The target was an unannotated protein from an Actinomycetes bacterium, possibly just one domain of it.

Target sequence: MELRQGPPQLGSSQVRGRGLLVAMTIEQIFDTLAVRLISENVSGLSLKINWHFTDMSGTADERWLLGLSHRTLYSVQGRNDEKAQATLTMARSTLISIIIQETTFLDEIGKGSIVIDGDATALLTIFGNLDAFPNSFNIVEP

Starting nanobody, numbered sequentially along the chain: DVQLQESGGGLVQAGGSLRLSCAASGSLRGFYYTGWWRQAPGKEREFVARISSDGSTYLADSVKGRFTISIDSAENTLALQMNRLKPEDTAVYYCFAFYYRYYWGQGTQVTVSS

Structure prediction before any mutation:
């Protein structure tokens, strides 16, 4: 028996997430992606992406490494890894817009808002294996 | 490997026009985007314009109304028509194609004298 899911819900609630994400640190933003990762789809993959956040210049958040290893997303503040498959130069505000589905990586690349040095396959692999229909993730306290 | 080669750069007076061309070794319609970036001496690269495979275009605010981007599918060339040129348009212009990564040309110099 096959399980089927309906199309994604793109109602107003998904647009309302900006305020929460704007208040988050970049580490917390990456943690929301880690929660969404479909780990069984990324078994055996080891991928790295460097991030340069242009609107965080002069802060500890200017550069980040986002990696995938052992079916887990991790992030390292201030790290630039020469073995990463790509380096993305973009605003943190642009990443927020992508996460709340106001835009896409492809659209922002086409506007010149994102510059990629290297191969975006790692980026697409990571973002292509996030839960496209996230269930409400509630922290349930006993 | 995709090879891109720009041509048509040169010296032009302010207010003048210039047309850049970019020849590609592979079909330009096979990319998500093709377009132009530019870099003035001592400055970071600046997005100029792109055209998508479906023909839709996007131009930077600094060049809207003055520049036009197009693809000639029969000749497999990308073009940038630059009108009402200003000294601030002086830069090396790089053709690009994007499909999961950027492919760059070697650049062509455009110099706009006042």
């Amino acid at each position: 028996m096959e399980l089927r899911q309906g199309p994604p819900q793109l109602g107003s609630s998904q647009v309302r997430g900006r305020g929460l994400l704007v208040a988050m640190t970049i580490e917390q933003i990456f943690d929301t992606l880690a929660v969404r990762l479909i780990s069984e789809n990324v078994s055996g993959l080891s991928l790295k992406i460097n991030w340069h956040f242009t609107d965080m210049s002069g802060t500890a958040d200017e550069r980040w490494l986002l990696g995938l290893s052992h079916r887990t997303l991790y992030s390292v503040q201030g790290r630039n890894d020469e073995k990463a498959q790509a380096t993305l130069t973009m605003a943190r505000s642009t990443l927020i817009s992508i996460i709340i589905q106001e835009t896409t990586f492809l659209d922002e690349i086409g506007k010149g808002s994102i510059v990629i040095d290297g191969d975006a396959t790692a980026l697409l692999t990571i973002f292509g294996n996030l839960d496209a229909f996230p269930n409400s993730f509630n922290i349930v306290e006993p | 490997d995709v090879q891109l080669q720009e041509s048509g750069g040169g010296l032009v007076q302010a207010g003048g026009s210039l047309r850049l061309s970019c020849a590609a070794s592979g079909s330009l319609r096979g990319f998500y985007y093709t377009g132009w970036w530019r870099q003035a001496p001592g400055k970071e690269r600046e997005f100029v314009a792109r055209i998508s495979s479906d023909g839709s275009t996007y131009l930077a605010d600094s060049v809207k109304g003055r520049f036009t981007i197009s693809i000639d599918s029969a000749e497999n060339t990308l073009a940038l028509q630059m009108n009402r040129l200003k000294p601030e348009d002086t830069a090396v212009y790089y053709c690009f194609a994007f499909y999961y990564r950027y492919y760059w040309g070697q650049g062509t110099q455009v110099t706009v004298s006042s």

All structures and binding outcomes here were computed from models, not measured.

The first variant changed the binder's arginine 101 to leucine, which appeared to impair modeled binding severely. Arg101, in CDR3, had only grazed the target's Gly118 and Asp119, yet the leucine version could not be placed reliably. Losing a positive charge near that aspartate may have mattered.

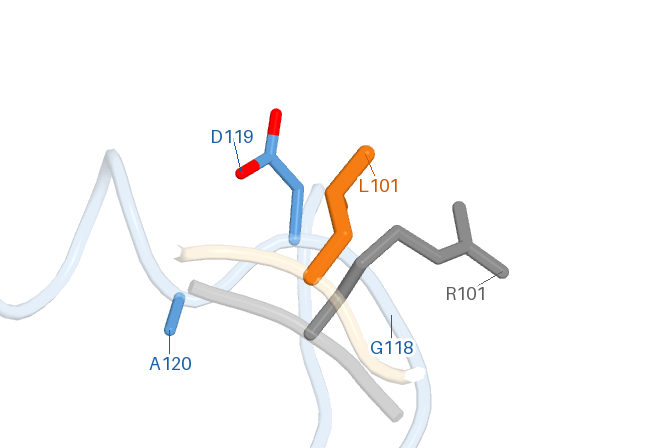
Arginine 101 to leucine near the target's Gly118, Asp119 and Ala120, with the old side chain gray, the new one orange and target residues blue. In every panel, a dashed line is a polar contact in that particular model; the description keeps to bonds found in a majority of the models.

With threonine 34 to valine, predicted affinity trailed that of the current lead, still the starting design. This CDR1 residue had made no consistent contact with the target, so contacts did not explain why the pose became uncertain.

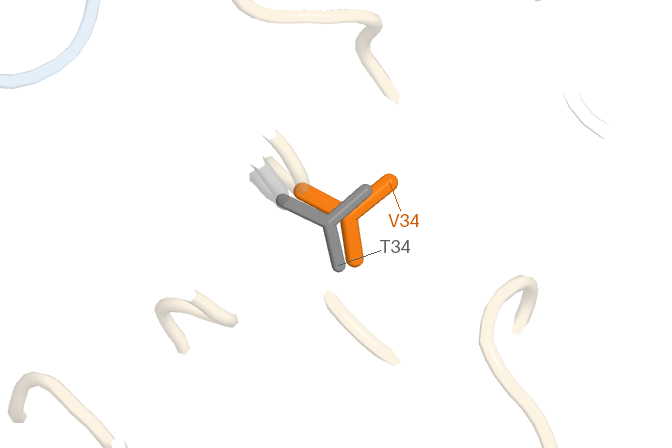
Threonine 34 to valine, with no target residue close enough to draw.

Combining glycine 30 to aspartate, threonine 34 to valine, serine 53 to asparagine and tyrosine 102 to aspartate reduced predicted binding sharply and left no dependable pose. Only Tyr102 had held a steady contact, against the target's Ile116. A charge beside that hydrophobic residue could be costly, though the valine had already hurt by itself.

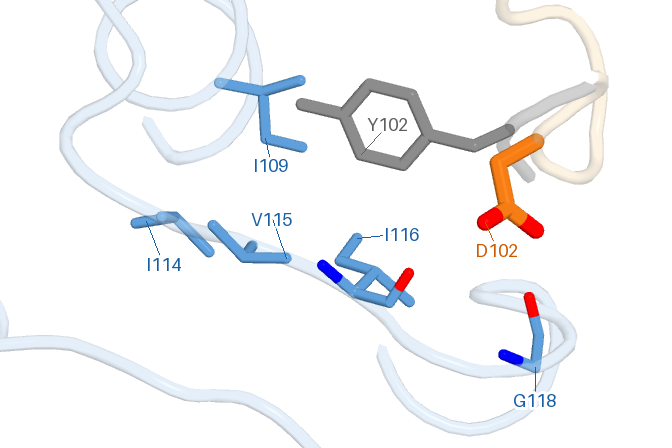
Tyrosine 102 to aspartate, laid onto the earlier pose, near the target's Val115, Ile116 and Gly118.

Tyrosine 102 to methionine, in CDR3, strongly favored binding in the model, and this variant became the current lead. Where the tyrosine had rested on the target's Ile116, methionine reached both Val115 and Ile116, perhaps because a flexible chain fitted that strand better than a rigid ring. The pose also shifted. The binder's Phe98 traded the target's Ile116 for Leu124, its Arg101 settled against Asp119, and its Tyr100 lost a backbone hydrogen bond with Ala120.

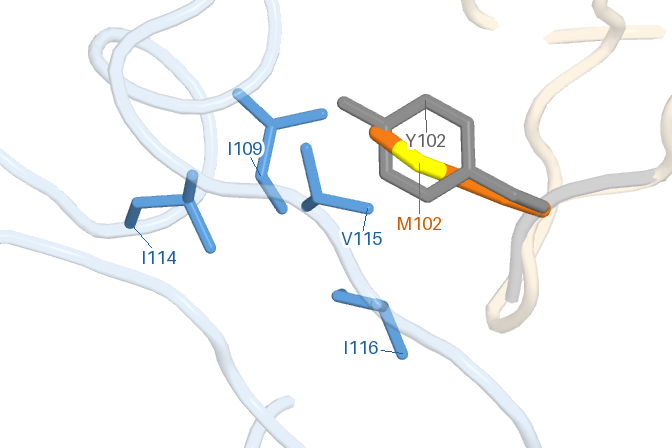
Tyrosine 102 to methionine by the target's Val115 and Ile116, with the old binder laid onto the new pose.

Next came glycine 30 to valine, tyrosine 58 to glutamine, tyrosine 99 to tryptophan and tyrosine 100 to isoleucine, and the prediction was much weaker binding. The three tyrosines had lain against the target: Tyr58 on Lys111, Tyr99 on Phe137, and Tyr100 on Thr121 and Leu130. Reshaping so much aromatic surface probably spoiled the fit, but with no trustworthy pose and four edits, none could be singled out.

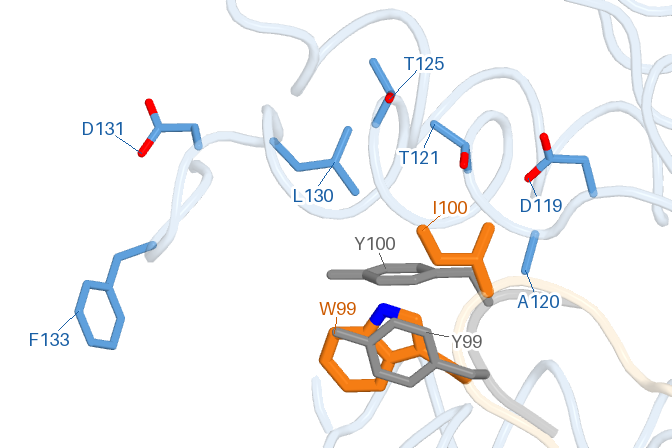
Tyrosine 100 to isoleucine and tyrosine 99 to tryptophan, near the target's Ala120, Thr121, Leu130 and Phe133.

Tyrosine 99 to lysine was modeled alone, and it appeared to leave binding about the same, so the current lead stayed. The lysine gave up the contact with the target's Phe137 and found no steady replacement, suggesting that this contact was dispensable.

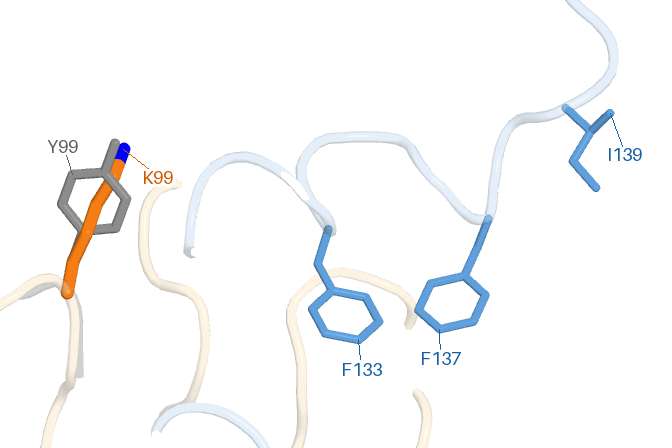
Tyrosine 99 to lysine near the target's Phe133, Phe137 and Ile139.

For tyrosine 33 to methionine, computed affinity fell far short of the current lead's. Tyr33, in CDR1, had covered Leu106, Ile109 and Gly110 on a target helix while hydrogen bonding to the backbone of Leu106. Methionine offers neither a ring nor a hydroxyl, which may be why no clear pose emerged.

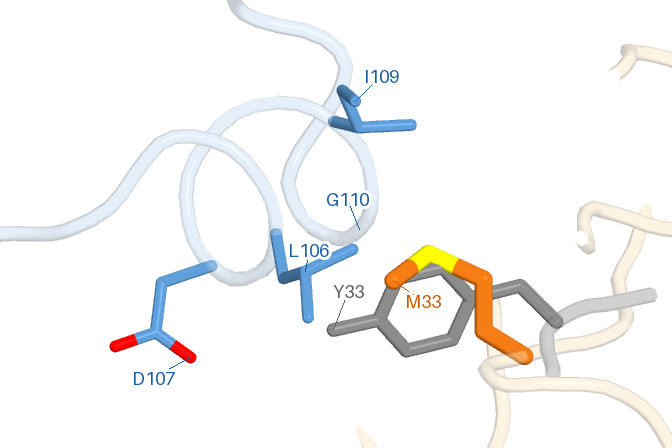
Tyrosine 33 to methionine beside the target's Leu106, Ile109 and Gly110.

Together, glycine 30 to glutamate, tyrosine 32 to aspartate, tyrosine 33 to histidine and tyrosine 58 to aspartate greatly reduced expected binding. The binder's Tyr32 and Tyr33 had both leaned on the target's Leu106, and its Tyr58 on Lys111. The new complex was unresolved. Polar replacements around an exposed leucine were a plausible cause, as was adding three acids against an already acidic target.

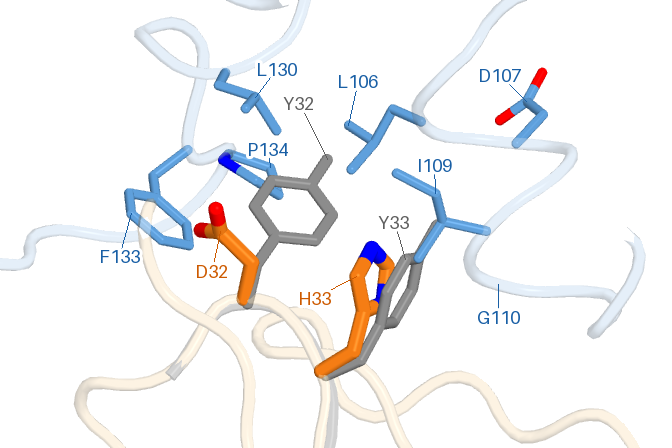
Tyrosine 33 to histidine and tyrosine 32 to aspartate, laid onto the earlier pose, near the target's Leu106, Asp107, Ile109 and Gly110.

Tyrosine 99 to histidine heavily disfavored binding in the model, which could no longer settle on a pose. Losing the contact with the target's Phe137 did not explain this, since lysine had lost it harmlessly.

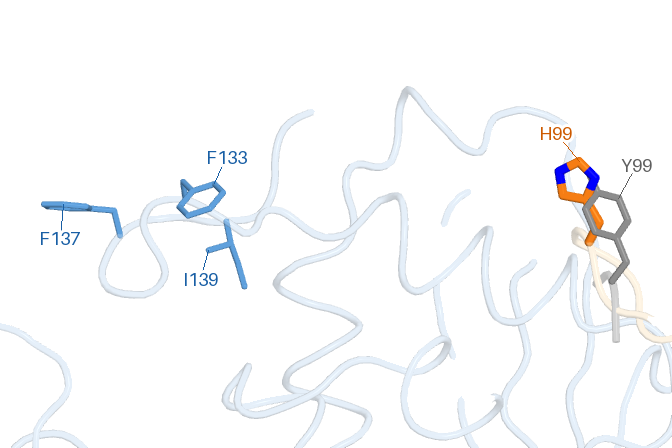
Tyrosine 99 to histidine near the target's Phe133, Phe137 and Ile139.

Another variant carried glycine 30 to aspartate, glycine 55 to leucine, tyrosine 99 to lysine and methionine 102 to tyrosine, and it was predicted to weaken binding. The first three new residues made no steady target contact, while Tyr102 kept Ile116 but lost Val115. As the pose shifted, the binder's Phe98 regained the target's Ile116 but left Leu106 and Leu124, its Arg101 came off Asp119, and its Tyr100 recovered the backbone bond with Ala120. Undoing the helpful methionine edit was the likeliest cause.

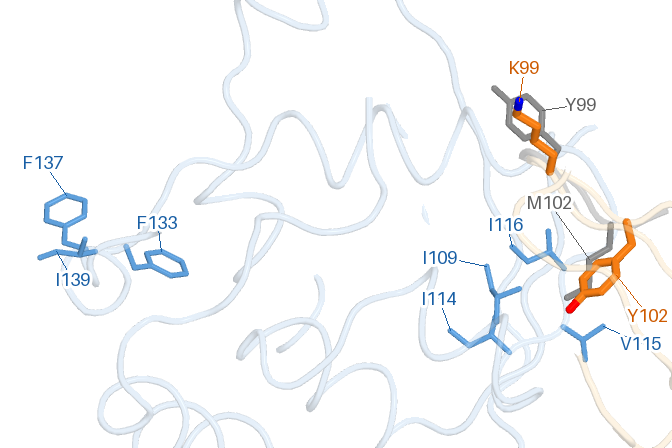
Methionine 102 to tyrosine and tyrosine 99 to lysine, with the target's Val115, Ile116, Phe133 and Phe137.

When arginine 29 to alanine, tyrosine 33 to leucine, serine 53 to glycine and tyrosine 99 to phenylalanine were modeled together, binding appeared badly impaired and the placement was unreliable. Leucine could not supply Tyr33's hydrogen bond to the target's Leu106, although positions 33 and 99 had each proved sensitive alone.

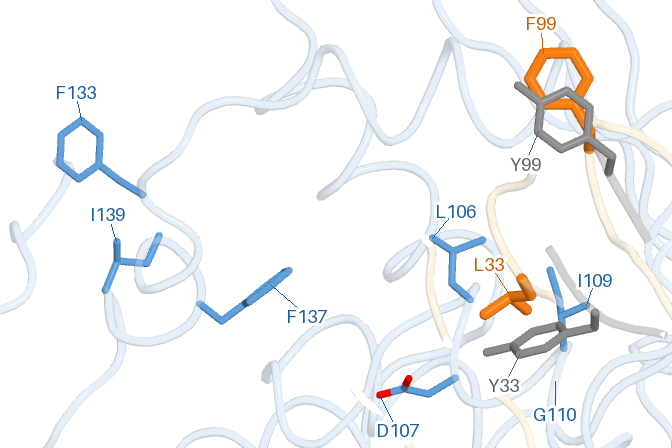
Tyrosine 33 to leucine and tyrosine 99 to phenylalanine, with the target's Leu106, Ile109, Gly110 and Phe137.

With arginine 29 to serine, glycine 30 to aspartate, tyrosine 99 to lysine and methionine 102 to serine, predicted affinity exceeded that of the current lead, and all four edits were carried forward. Positions 29, 30 and 99 lost their contacts, two of them faint, with the target's Phe137. Ser102 gave up Val115 but stayed against Ile116, hydrogen bonded to the backbones of Ile116 and Gly118, and added a backbone-to-backbone bond with Gly118.

In the shifted pose, the binder's Phe98 exchanged the target's Leu124 for Ile116 and Ala120, and its Tyr100 regained the backbone bond with Ala120. A small hydroxyl side chain seemed to let CDR3 draw close to the target's backbone, though serine was never tested alone.

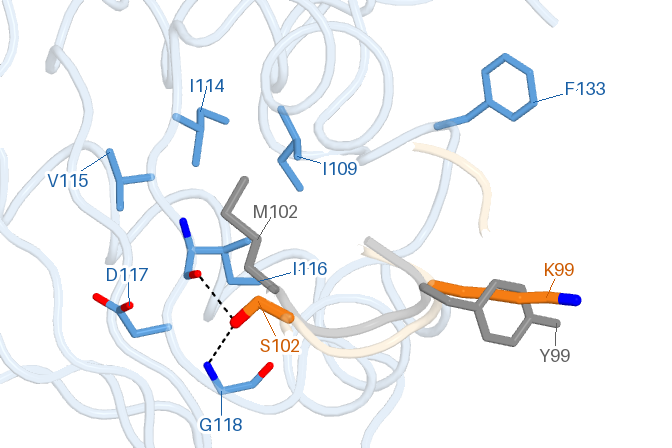
Methionine 102 to serine and tyrosine 99 to lysine, with the target's Ile116, Asp117, Gly118 and Phe133.

The set of arginine 50 to phenylalanine, tyrosine 58 to phenylalanine, phenylalanine 98 to methionine and serine 102 to threonine cut predicted binding steeply, leaving no credible pose. Phenylalanine could not reproduce the hydrogen bond from Arg50, in CDR2, to the backbone of the target's Gly110. The binder also lost its central ring at 98 and gained a methyl at 102, so the blame could not be divided.

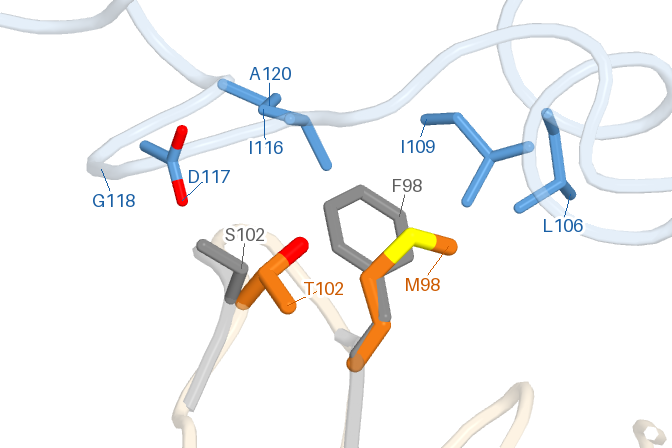
Phenylalanine 98 to methionine and serine 102 to threonine, laid onto the earlier pose, by the target's Leu106, Ile109, Ile116 and Gly118.

Tyrosine 33 to phenylalanine strongly disfavored modeled binding, and the pose became uncertain. Only the hydroxyl was removed, which pointed to the hydrogen bond with the backbone of the target's Leu106 as something a ring alone could not make up for.

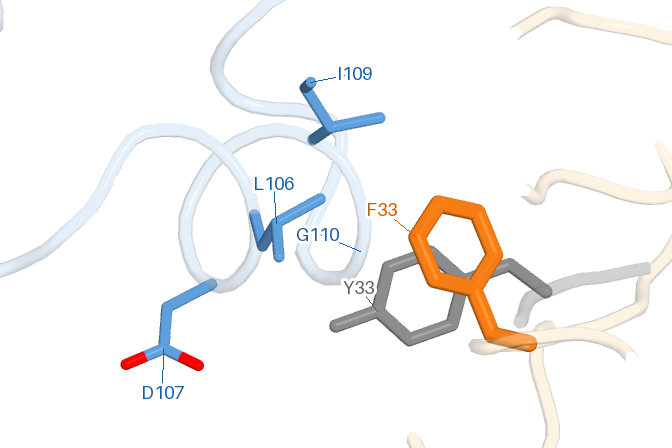
Tyrosine 33 to phenylalanine beside the target's Leu106, Ile109 and Gly110.

For serine 102 to asparagine, the expectation was much weaker binding, with no convincing pose. The larger amide probably could not match serine's hydrogen bonds to the target's Ile116 and Gly118. Size alone was not the explanation, since methionine had been accommodated through hydrophobic packing in a different pose.

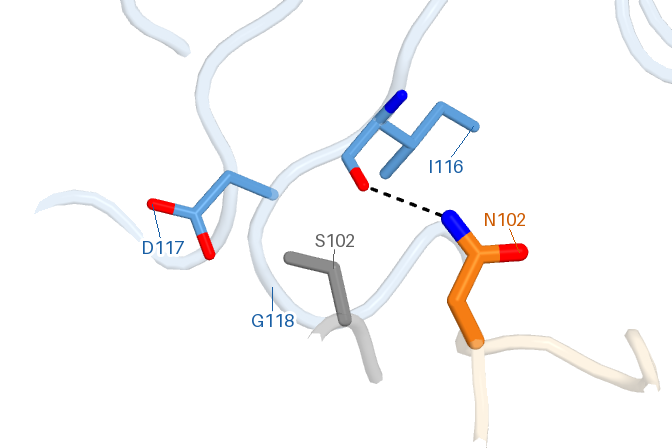
Serine 102 to asparagine beside the target's Ile116, Asp117 and Gly118.

Phenylalanine 98 to aspartate appeared to impair binding drastically in the model, which found no reliable placement. Phe98 had nestled among the target's Leu106, Ile109, Ile116 and Ala120. Aspartate would likely leave that hydrophobic patch unfilled and bury a charge there.

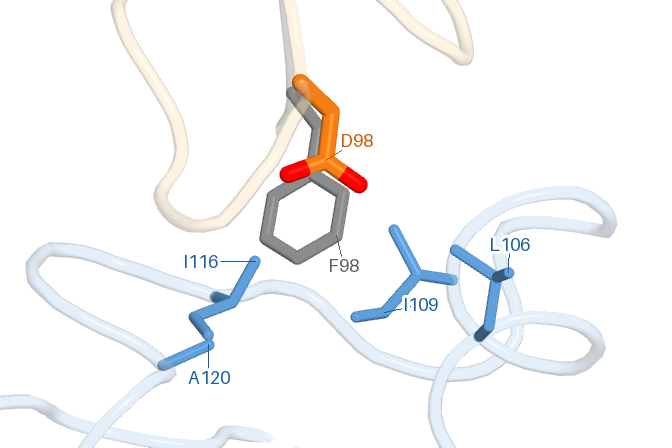
Phenylalanine 98 to aspartate, laid onto the earlier pose, among the target's Leu106, Ile109, Ile116 and Ala120.

With aspartate 30 to glycine, threonine 34 to valine, lysine 99 to tyrosine and serine 102 to methionine, computed affinity trailed that of the current lead. Positions 30, 34 and 99 had no steady target contact before or after. Met102 reached only the target's Val115, without serine's hydrogen bonds. The pose moved, taking the binder's Phe98 off the target's Ile116 and Ala120, and its Trp104 off Val115. This fitted a role for serine, though valine 34 may also have contributed.

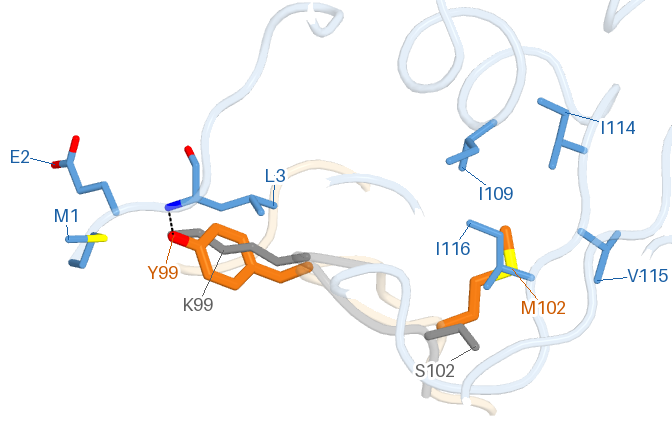
Serine 102 to methionine and lysine 99 to tyrosine, with the target's Ile109, Val115 and Ile116.

The best design overall therefore carried arginine 29 to serine, glycine 30 to aspartate, tyrosine 99 to lysine and tyrosine 102 to serine. It had a confidently modeled interface and was predicted to bind far better than the start.

Final sequence: DVQLQESGGGLVQAGGSLRLSCAASGSLSDFYYTGWWRQAPGKEREFVARISSDGSTYLADSVKGRFTISIDSAENTLALQMNRLKPEDTAVYYCFAFKYRSYWGQGTQVTVSS

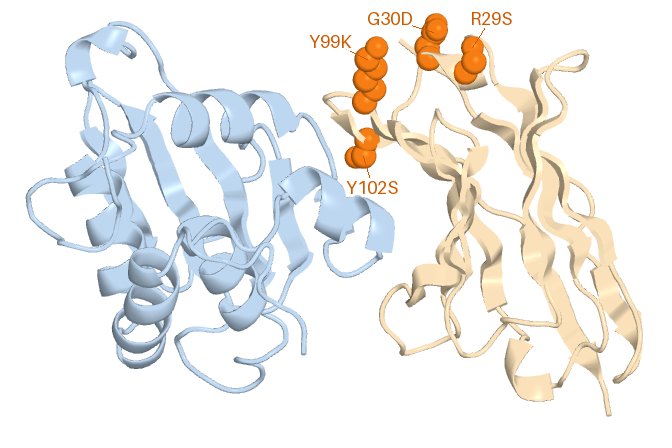
The final complex, with the target pale blue, the binder pale orange and side chains that differ from the start as orange spheres.

Against this target, the predictions favored tyrosine at binder position 33, with its hydroxyl bonded to the backbone of the target's Leu106, and phenylalanine at 98, filling the patch formed by Leu106, Ile109, Ile116 and Ala120. At 102 they favored serine, which bonded to the target's backbone at Ile116 and Gly118, with methionine as a hydrophobic alternative. They also favored keeping the binder's Arg101 beside the target's Asp119.

Other binder residues supported the modeled interface without being tested individually. Tyr32 covered the target's Leu106, while Trp37, Phe47 and Tyr58 lay along its Lys111 to Val115 stretch. Arg50 and Tyr100 made hydrogen bonds to the target's backbone, and Arg45 and Trp104 engaged its Asp117.

The edits to avoid, going by the predictions, were any tested replacement for Tyr33, aspartate at 98, leucine at 101, asparagine or a return to tyrosine at 102, histidine at 99 and valine at 34.